# Side-chain swaps in a minibinder against a Bacteroidota HPt domain-containing protein

Target, an HPt domain-containing protein (possibly one domain of it): MNADGKMTYIDLTNLKAISRDDSARMHKYLVQFEHLIPERTHQLEKALTDQNRLRIRQILHKMSPQLQFFGIQNIMVTVQRLEFEYETMSLLELEQLVNEIIVKLQGALFEVSEYIRLHFK

Starting minibinder, 63 residues: MKFSELVEKYLDAKDTDDELTEEIVYSLMINDDDDDEDLVDEFIDIAKKKGSPNAKAFLRILQ

Folding the sequences together gives this model.
Amino acid sequence: MNADGKMTYIDLTNLKAISRDDSARMHKYLVQFEHLIPERTHQLEKALTDQNRLRIRQILHKMSPQLQFFGIQNIMVTVQRLEFEYETMSLLELEQLVNEIIVKLQGALFEVSEYIRLHFK
Amino acid sequence: MKFSELVEKYLDAKDTDDELTEEIVYSLMINDDDDDEDLVDEFIDIAKKKGSPNAKAFLRILQ
Repeated sequence: MNADGKMTYIDLTNLKAISRDDSARMHKYLVQFEHLIPERTHQLEKALTDQNRLRIRQILHKMSPQLQFFGIQNIMVTVQRLEFEYETMSLLELEQLVNEIIVKLQGALFEVSEYIRLHFK
Repeated sequence: MKFSELVEKYLDAKDTDDELTEEIVYSLMINDDDDDEDLVDEFIDIAKKKGSPNAKAFLRILQ
């Protein structure tokens, strides 16, 4: 969230559509995302440290629904590139792209937490 | 119930079943299955075959 409260990392349009105007369902999904993403971030950090390219791809592939539902579009090109090129890209580029994803996921997590705080208790 | 059966019920049951919707979203968002199955790919395959309004709406989200 930037200084004027505008969301930069998430777009809840898809999540609202799937929630079918049910605010309790929205809250449930947002809380689930808030709990899950830190665990996924730690898994990515460990897989990167281990240079386990297949594991990185597996983690990102399992995250794909969360990225789509929360409209985290600014990392989708990077995720797609890693899914196709993870075996052959240089270690330097792999590290750069995975770290880019981690930073943007942290931004998305902050925006989800702020949305929960402002719209739910 | 098997995930493919759940998906087909959801895609056929237009706009009316909140519990079925929650099961689909839970399976797609929270599933940390060690079997390494790709539920998103399975969902997309079934949705492309169905062509229902729910299928088209979800395909736009997941693509």

The target site is mostly helical. I18, Y29, P65, F69 and F70 offer nonpolar surface, while R20, R25, K28, R40 and K62 supply positive charge. All structures and binding effects here are computed, not measured. Each design modifies the best binder so far, called the baseline, and its swaps carry forward only where stated.

## D38→H

Binder loop residue D38 hydrogen-bonds to target H61. With histidine, predicted binding is about the same. H38 makes no steady target contact, so the bond seems dispensable.

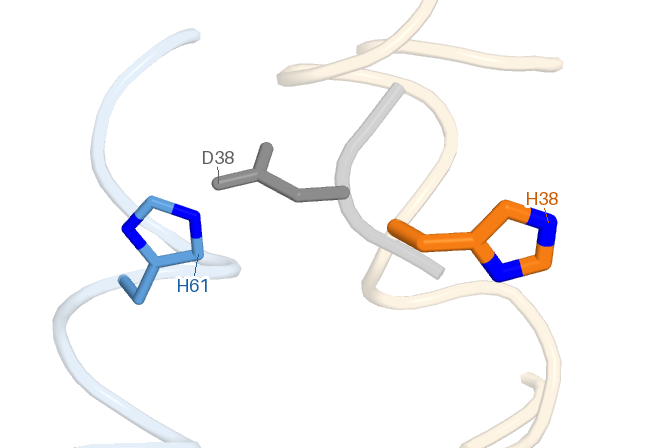
D38→H beside target H61, with the old side chain gray, the new one orange and target residues blue. Dashes in these pictures mark polar contacts in a single prediction; a bond that most other predictions lack is treated as absent in the text.

## Y26→D/A57→Q

On the binder, Y26 in helix 2 grazes target Q32, and A57 in helix 4 has no steady contact. The pair gives a large predicted gain and becomes the baseline.

D26 forms a salt bridge with target K28, while Q57 hydrogen-bonds to the target's A17 backbone and rests against I18. Binder T21 and V25 also reach I18, though I61 leaves it. Better charge matching and coverage of I18 could both contribute, but neither swap is tested alone.

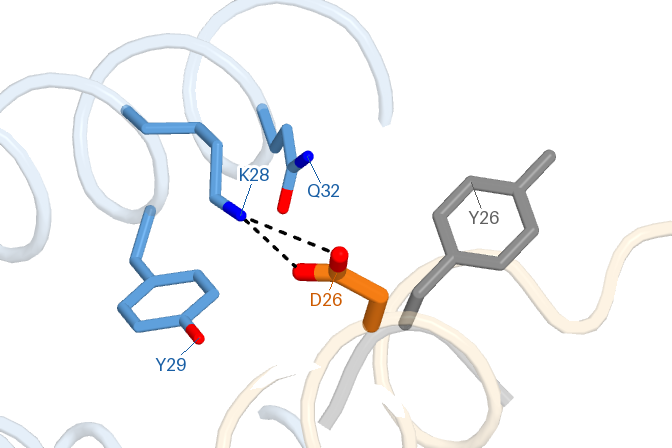
Y26→D with target K28, Y29 and Q32.

## D38→N

In this baseline, binder D38 lies against target H61 and hydrogen-bonds to it. The swap is level by the score. Asparagine keeps both interactions, suggesting that the negative charge is unnecessary.

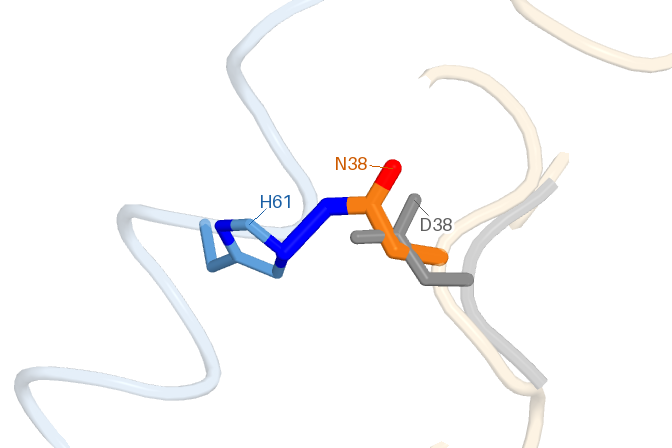
D38→N beside target H61.

## T16→D/E23→K

Binder loop residue T16 only brushes target R20, and E23 in helix 2 has no steady partner. Predicted binding hardly changes.

D16 makes a salt bridge and a backbone hydrogen bond with R20. However, binder T21 and F58 lose target I18, and Q57 loses its bond to target A17, so gains and losses may cancel.

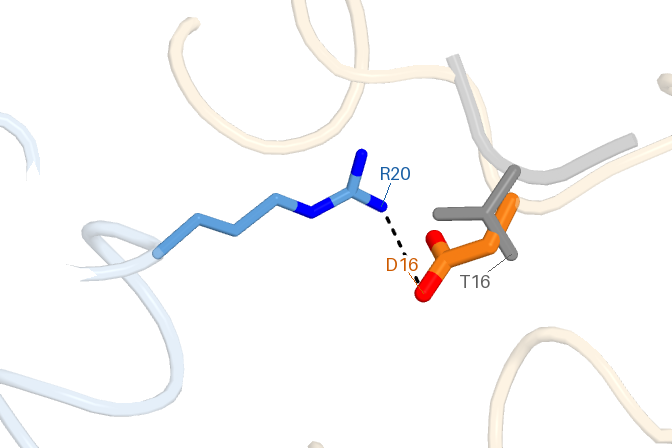
T16→D beside target R20.

## L62→H

L62, in binder helix 4, sits against target F69 and makes a backbone hydrogen bond to Q68. Histidine brings a large predicted loss. The complex cannot be modelled confidently, so there are no new contacts to interpret. A polar ring plausibly suits F69 less well than leucine does.

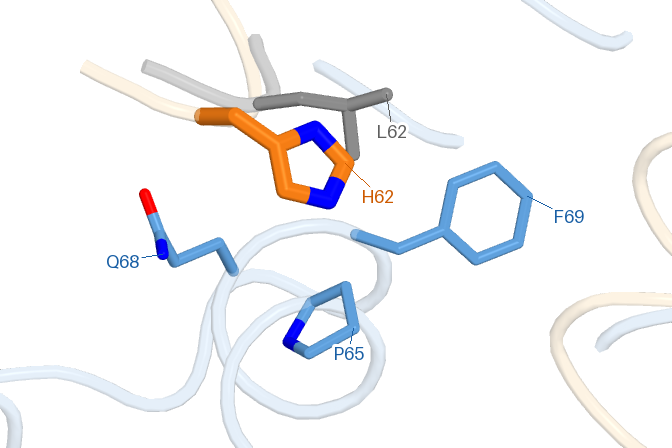
L62→H with target P65, Q68 and F69.

## D32→W

Binder loop residue D32 has only marginal contact with target R40 and K62. The tryptophan design is expected to be a weaker binder.

W32 lies against target R40, I59 and K62, while binder T21 loses target I18. A bulky ring may fit this basic patch poorly despite touching more of it.

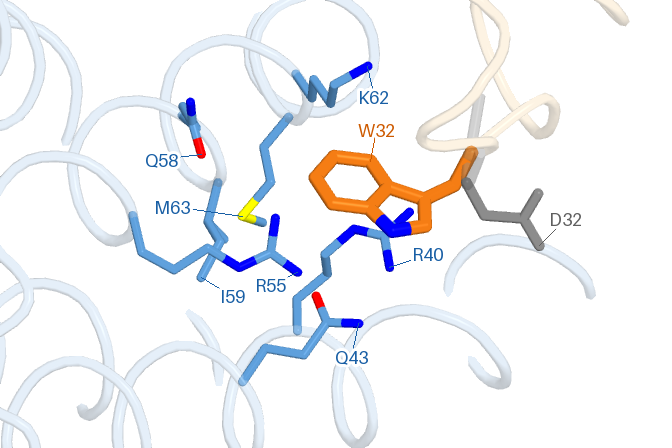
D32→W among target residues including R40, I59 and K62.

## N31→D

Binder loop residue N31 makes backbone hydrogen bonds to target R40 and K62. The prediction is essentially unchanged.

D31 forms a salt bridge with target R40 and touches L36, but binder M29 loses its backbone bond to target Q66, among other shifts. This looks like an even trade.

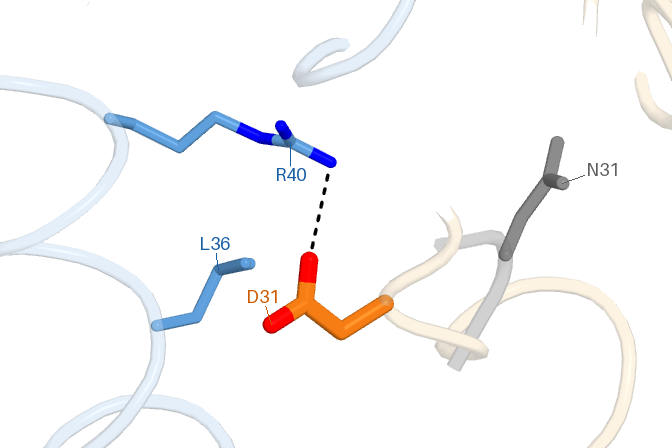
N31→D with target L36 and R40, the old binder overlaid on the new pose.

## I30→V

I30, in binder helix 2, leans on target Q32. Valine is comparable by the score. The shorter side chain scarcely reaches Q32, so that contact probably contributes little.

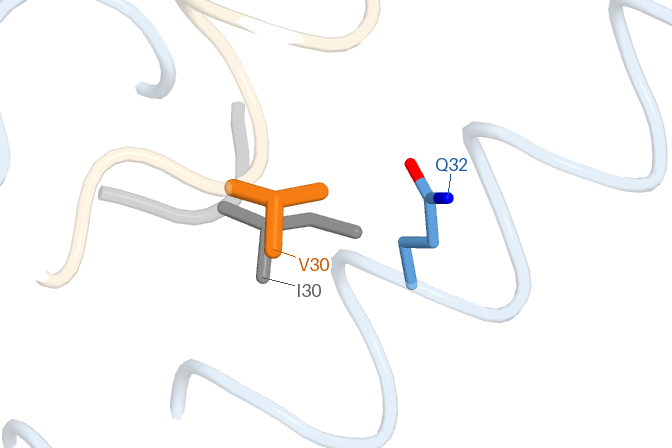
I30→V beside target Q32.

## T21→H

T21, also in binder helix 2, rests against target I18. The swap is predicted to strengthen binding and joins the baseline.

H21 hydrogen-bonds to the I18 backbone and lies against target R20, while binder N31 gains contact with target P65. Histidine's longer reach and flat, polar ring probably suit this junction of helix and loop.

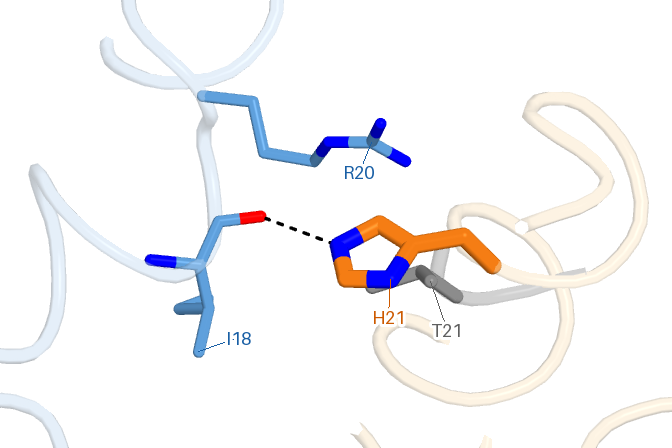
T21→H with target I18 and R20.

## T16→D

Binder T16 now lies against target R20. Aspartate is superior by the score and is carried forward.

D16 forms a salt bridge with R20, which also gains hydrogen bonds from binder H21 and N54. The same swap made no difference alongside E23→K, before H21 was present. Either H21 may help it engage the arginine, or K23 may have offset its benefit.

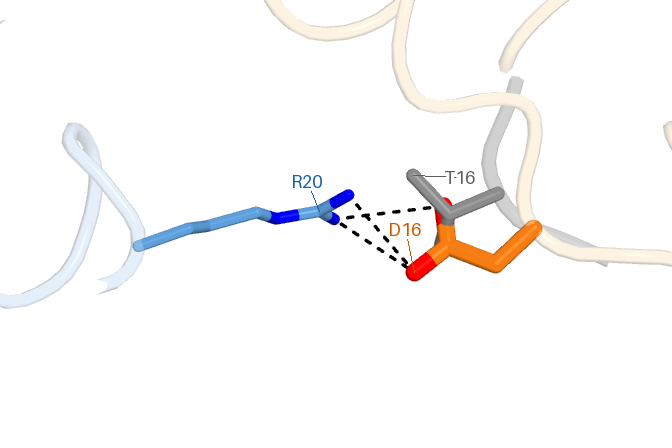
T16→D next to target R20.

## N31→Q/I61→G

Binder N31 hydrogen-bonds with target K62 and touches P65. Binder I61, in helix 4, covers target N14, Q68 and F69. This design is expected to be a much weaker binder.

Q31 hydrogen-bonds to target R40, Q66 and the K62 backbone. G61 hardly reaches its former partners, and binder L28 and F58 both lose F69. Lost nonpolar packing is a likely cause, although the swaps are not separated.

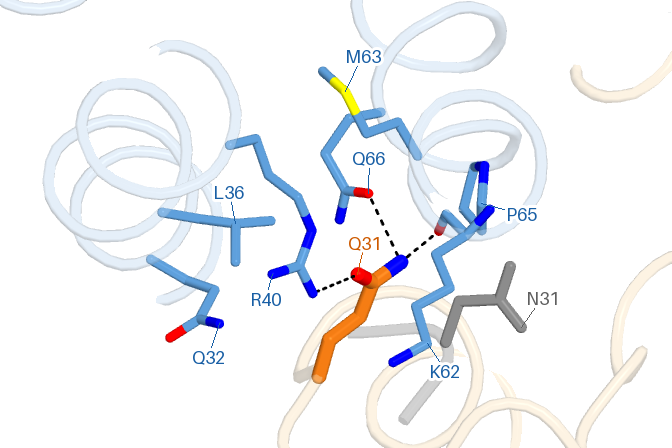
N31→Q near target R40, K62, P65 and Q66, the old binder overlaid on the new pose.

## V25→A/N31→D

V25, in binder helix 2, contacts target I18 and Y29, while binder N31 engages target K62 and P65. The result is a predicted loss.

A25 only skims valine's partners. D31 pairs with target R40 but also sits near the negative E39. Because N31→D was neutral earlier, suspicion falls on alanine's small size, though that comparison used a different baseline.

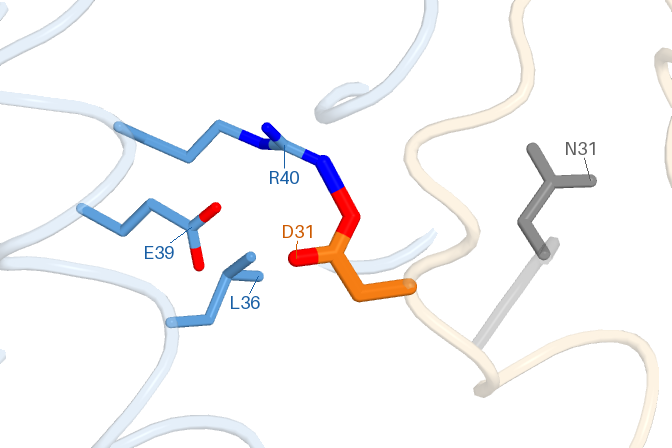
N31→D with target L36, E39 and R40, the old binder overlaid on the new pose.

## D38→N on the current baseline

Binder D38 now just grazes target H61. Asparagine again leaves predicted binding about level. It has only faint contact with target H61 and K62, consistent with a peripheral position.

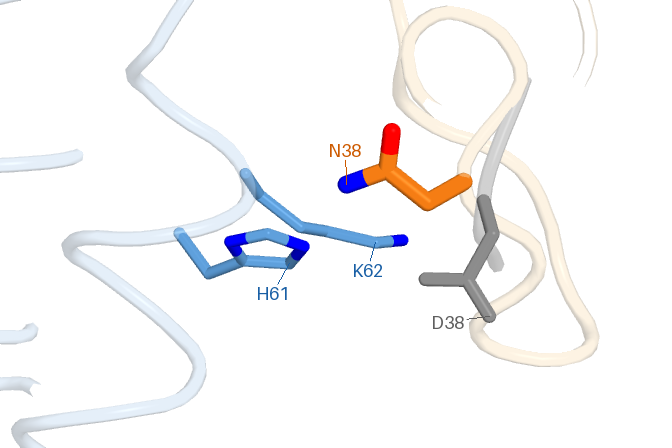
D38→N with target H61 and K62.

## E37→D/I61→R

Binder loop residue E37 makes a backbone hydrogen bond to target K62, and binder I61 meets target N14, Q68 and F69. Together the swaps are predicted to weaken binding greatly.

D37 only brushes target Q58 and K62. R61 lies against target N14 and A17, giving up Q68 and F69, and binder L28 also loses F69. As in the glycine design, poorer coverage of F69 may be responsible, but E37→D could share the blame.

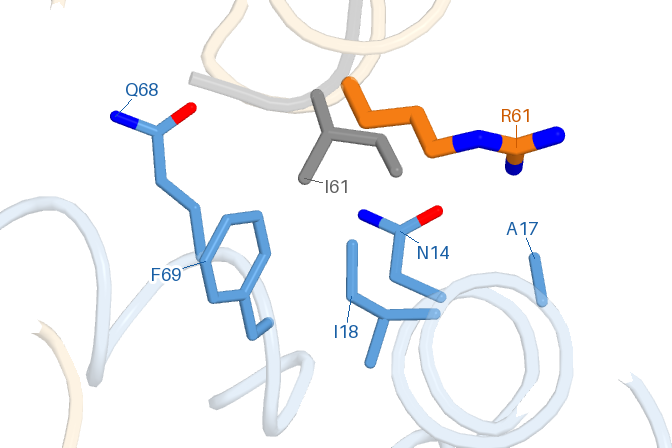
I61→R with target N14, A17, I18, Q68 and F69.

## V40→Q

V40, in binder helix 3, sits against target P65. Glutamine is inferior by the score.

Q40 keeps that contact and adds a hydrogen bond to target S64. Elsewhere, binder H21 loses its bond to target I18, and binder N54 its bond to target R20. The longer polar side chain may shift the binder enough to outweigh the added contacts.

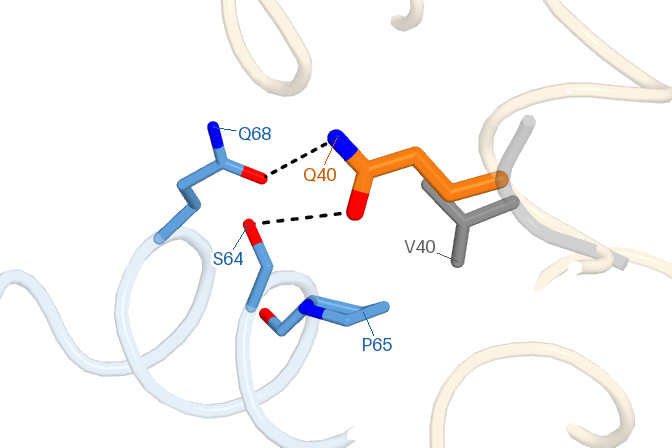
V40→Q with target S64, P65 and Q68.

## D32→E

Binder D32 lightly touches target K62. Glutamate gives no clear predicted change. It reaches target R40 to form a salt bridge, but such pairs on a loop may barely repay the cost of shedding water and losing flexibility.

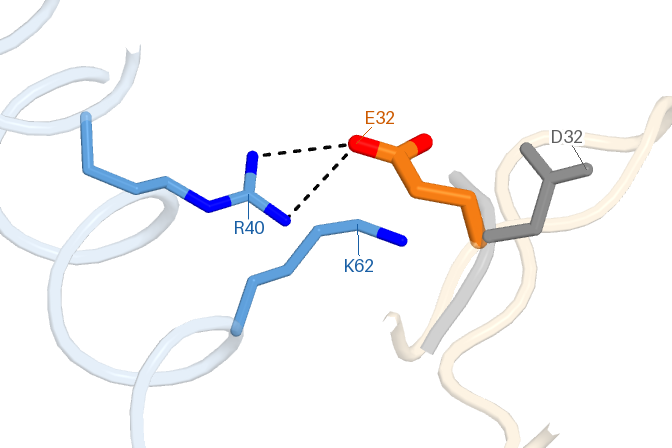
D32→E with target R40 and K62.

## H21→Y/M29→A

Binder H21 hydrogen-bonds to target R20 and the I18 backbone. M29, in binder helix 2, nestles against target Y29, F69 and F70 and makes a backbone bond to Q66. The pair produces a large predicted loss.

Y21 touches I18 and R20 and keeps the backbone bond, but no longer hydrogen-bonds to R20. A29 retains only F69. Removing methionine from the aromatic cluster is a plausible cause, though tyrosine's effect is not isolated.

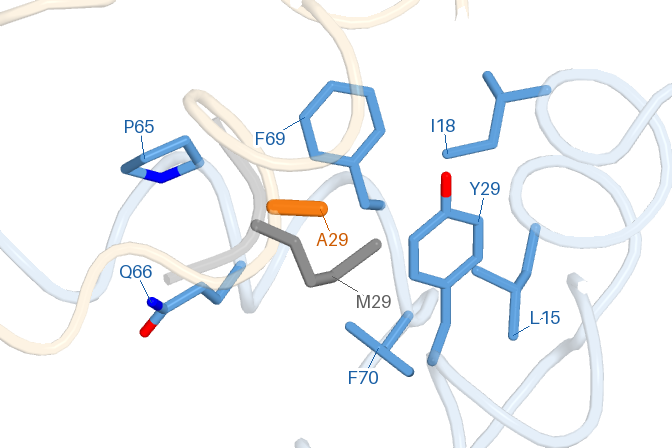
M29→A among target residues including Y29, Q66, F69 and F70.

## The best design and what the target wants

The best design carries T16→D/T21→H/Y26→D/A57→Q. It is expected to be a much stronger binder than the start, and its interface is modelled with confidence.

Its sequence: MKFSELVEKYLDAKDDDDELHEEIVDSLMINDDDDDEDLVDEFIDIAKKKGSPNAKQFLRILQ

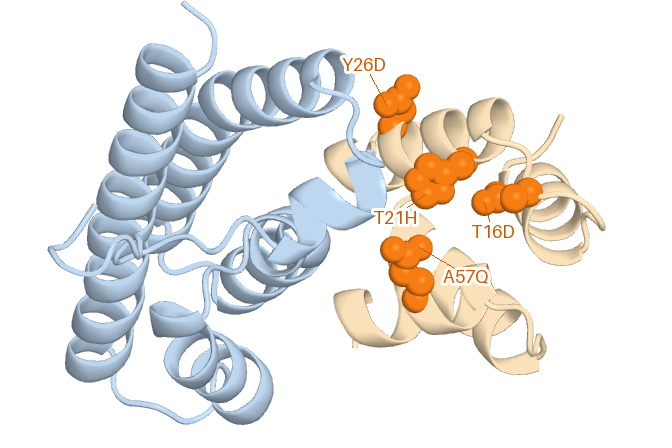
The final complex, with the target pale blue, the binder pale orange and side chains that differ from the start as orange spheres.

The predictions favor a hydrophobic center, with binder V25, L28, M29, F58, I61 and L62 covering target I18, Y29, F69 and F70, and a compact V40 against target P65. Around it, they favor acids at binder positions 16, 18, 22 and 26 facing target R20, R25 and K28, plus histidine at 21. Q57 is supported only in combination with D26, and D18, E22, L28 and F58 only by their modelled contacts.

Binder positions 30 and 38 tolerate the swaps tried, and salt bridges from 31 or 32 to target R40 bring no predicted benefit. The predictions disfavor tryptophan at 32, glutamine at 40 and histidine at 62. Paired swaps also argue, less directly, against shrinking 25, 29 or 61, or placing arginine at 61.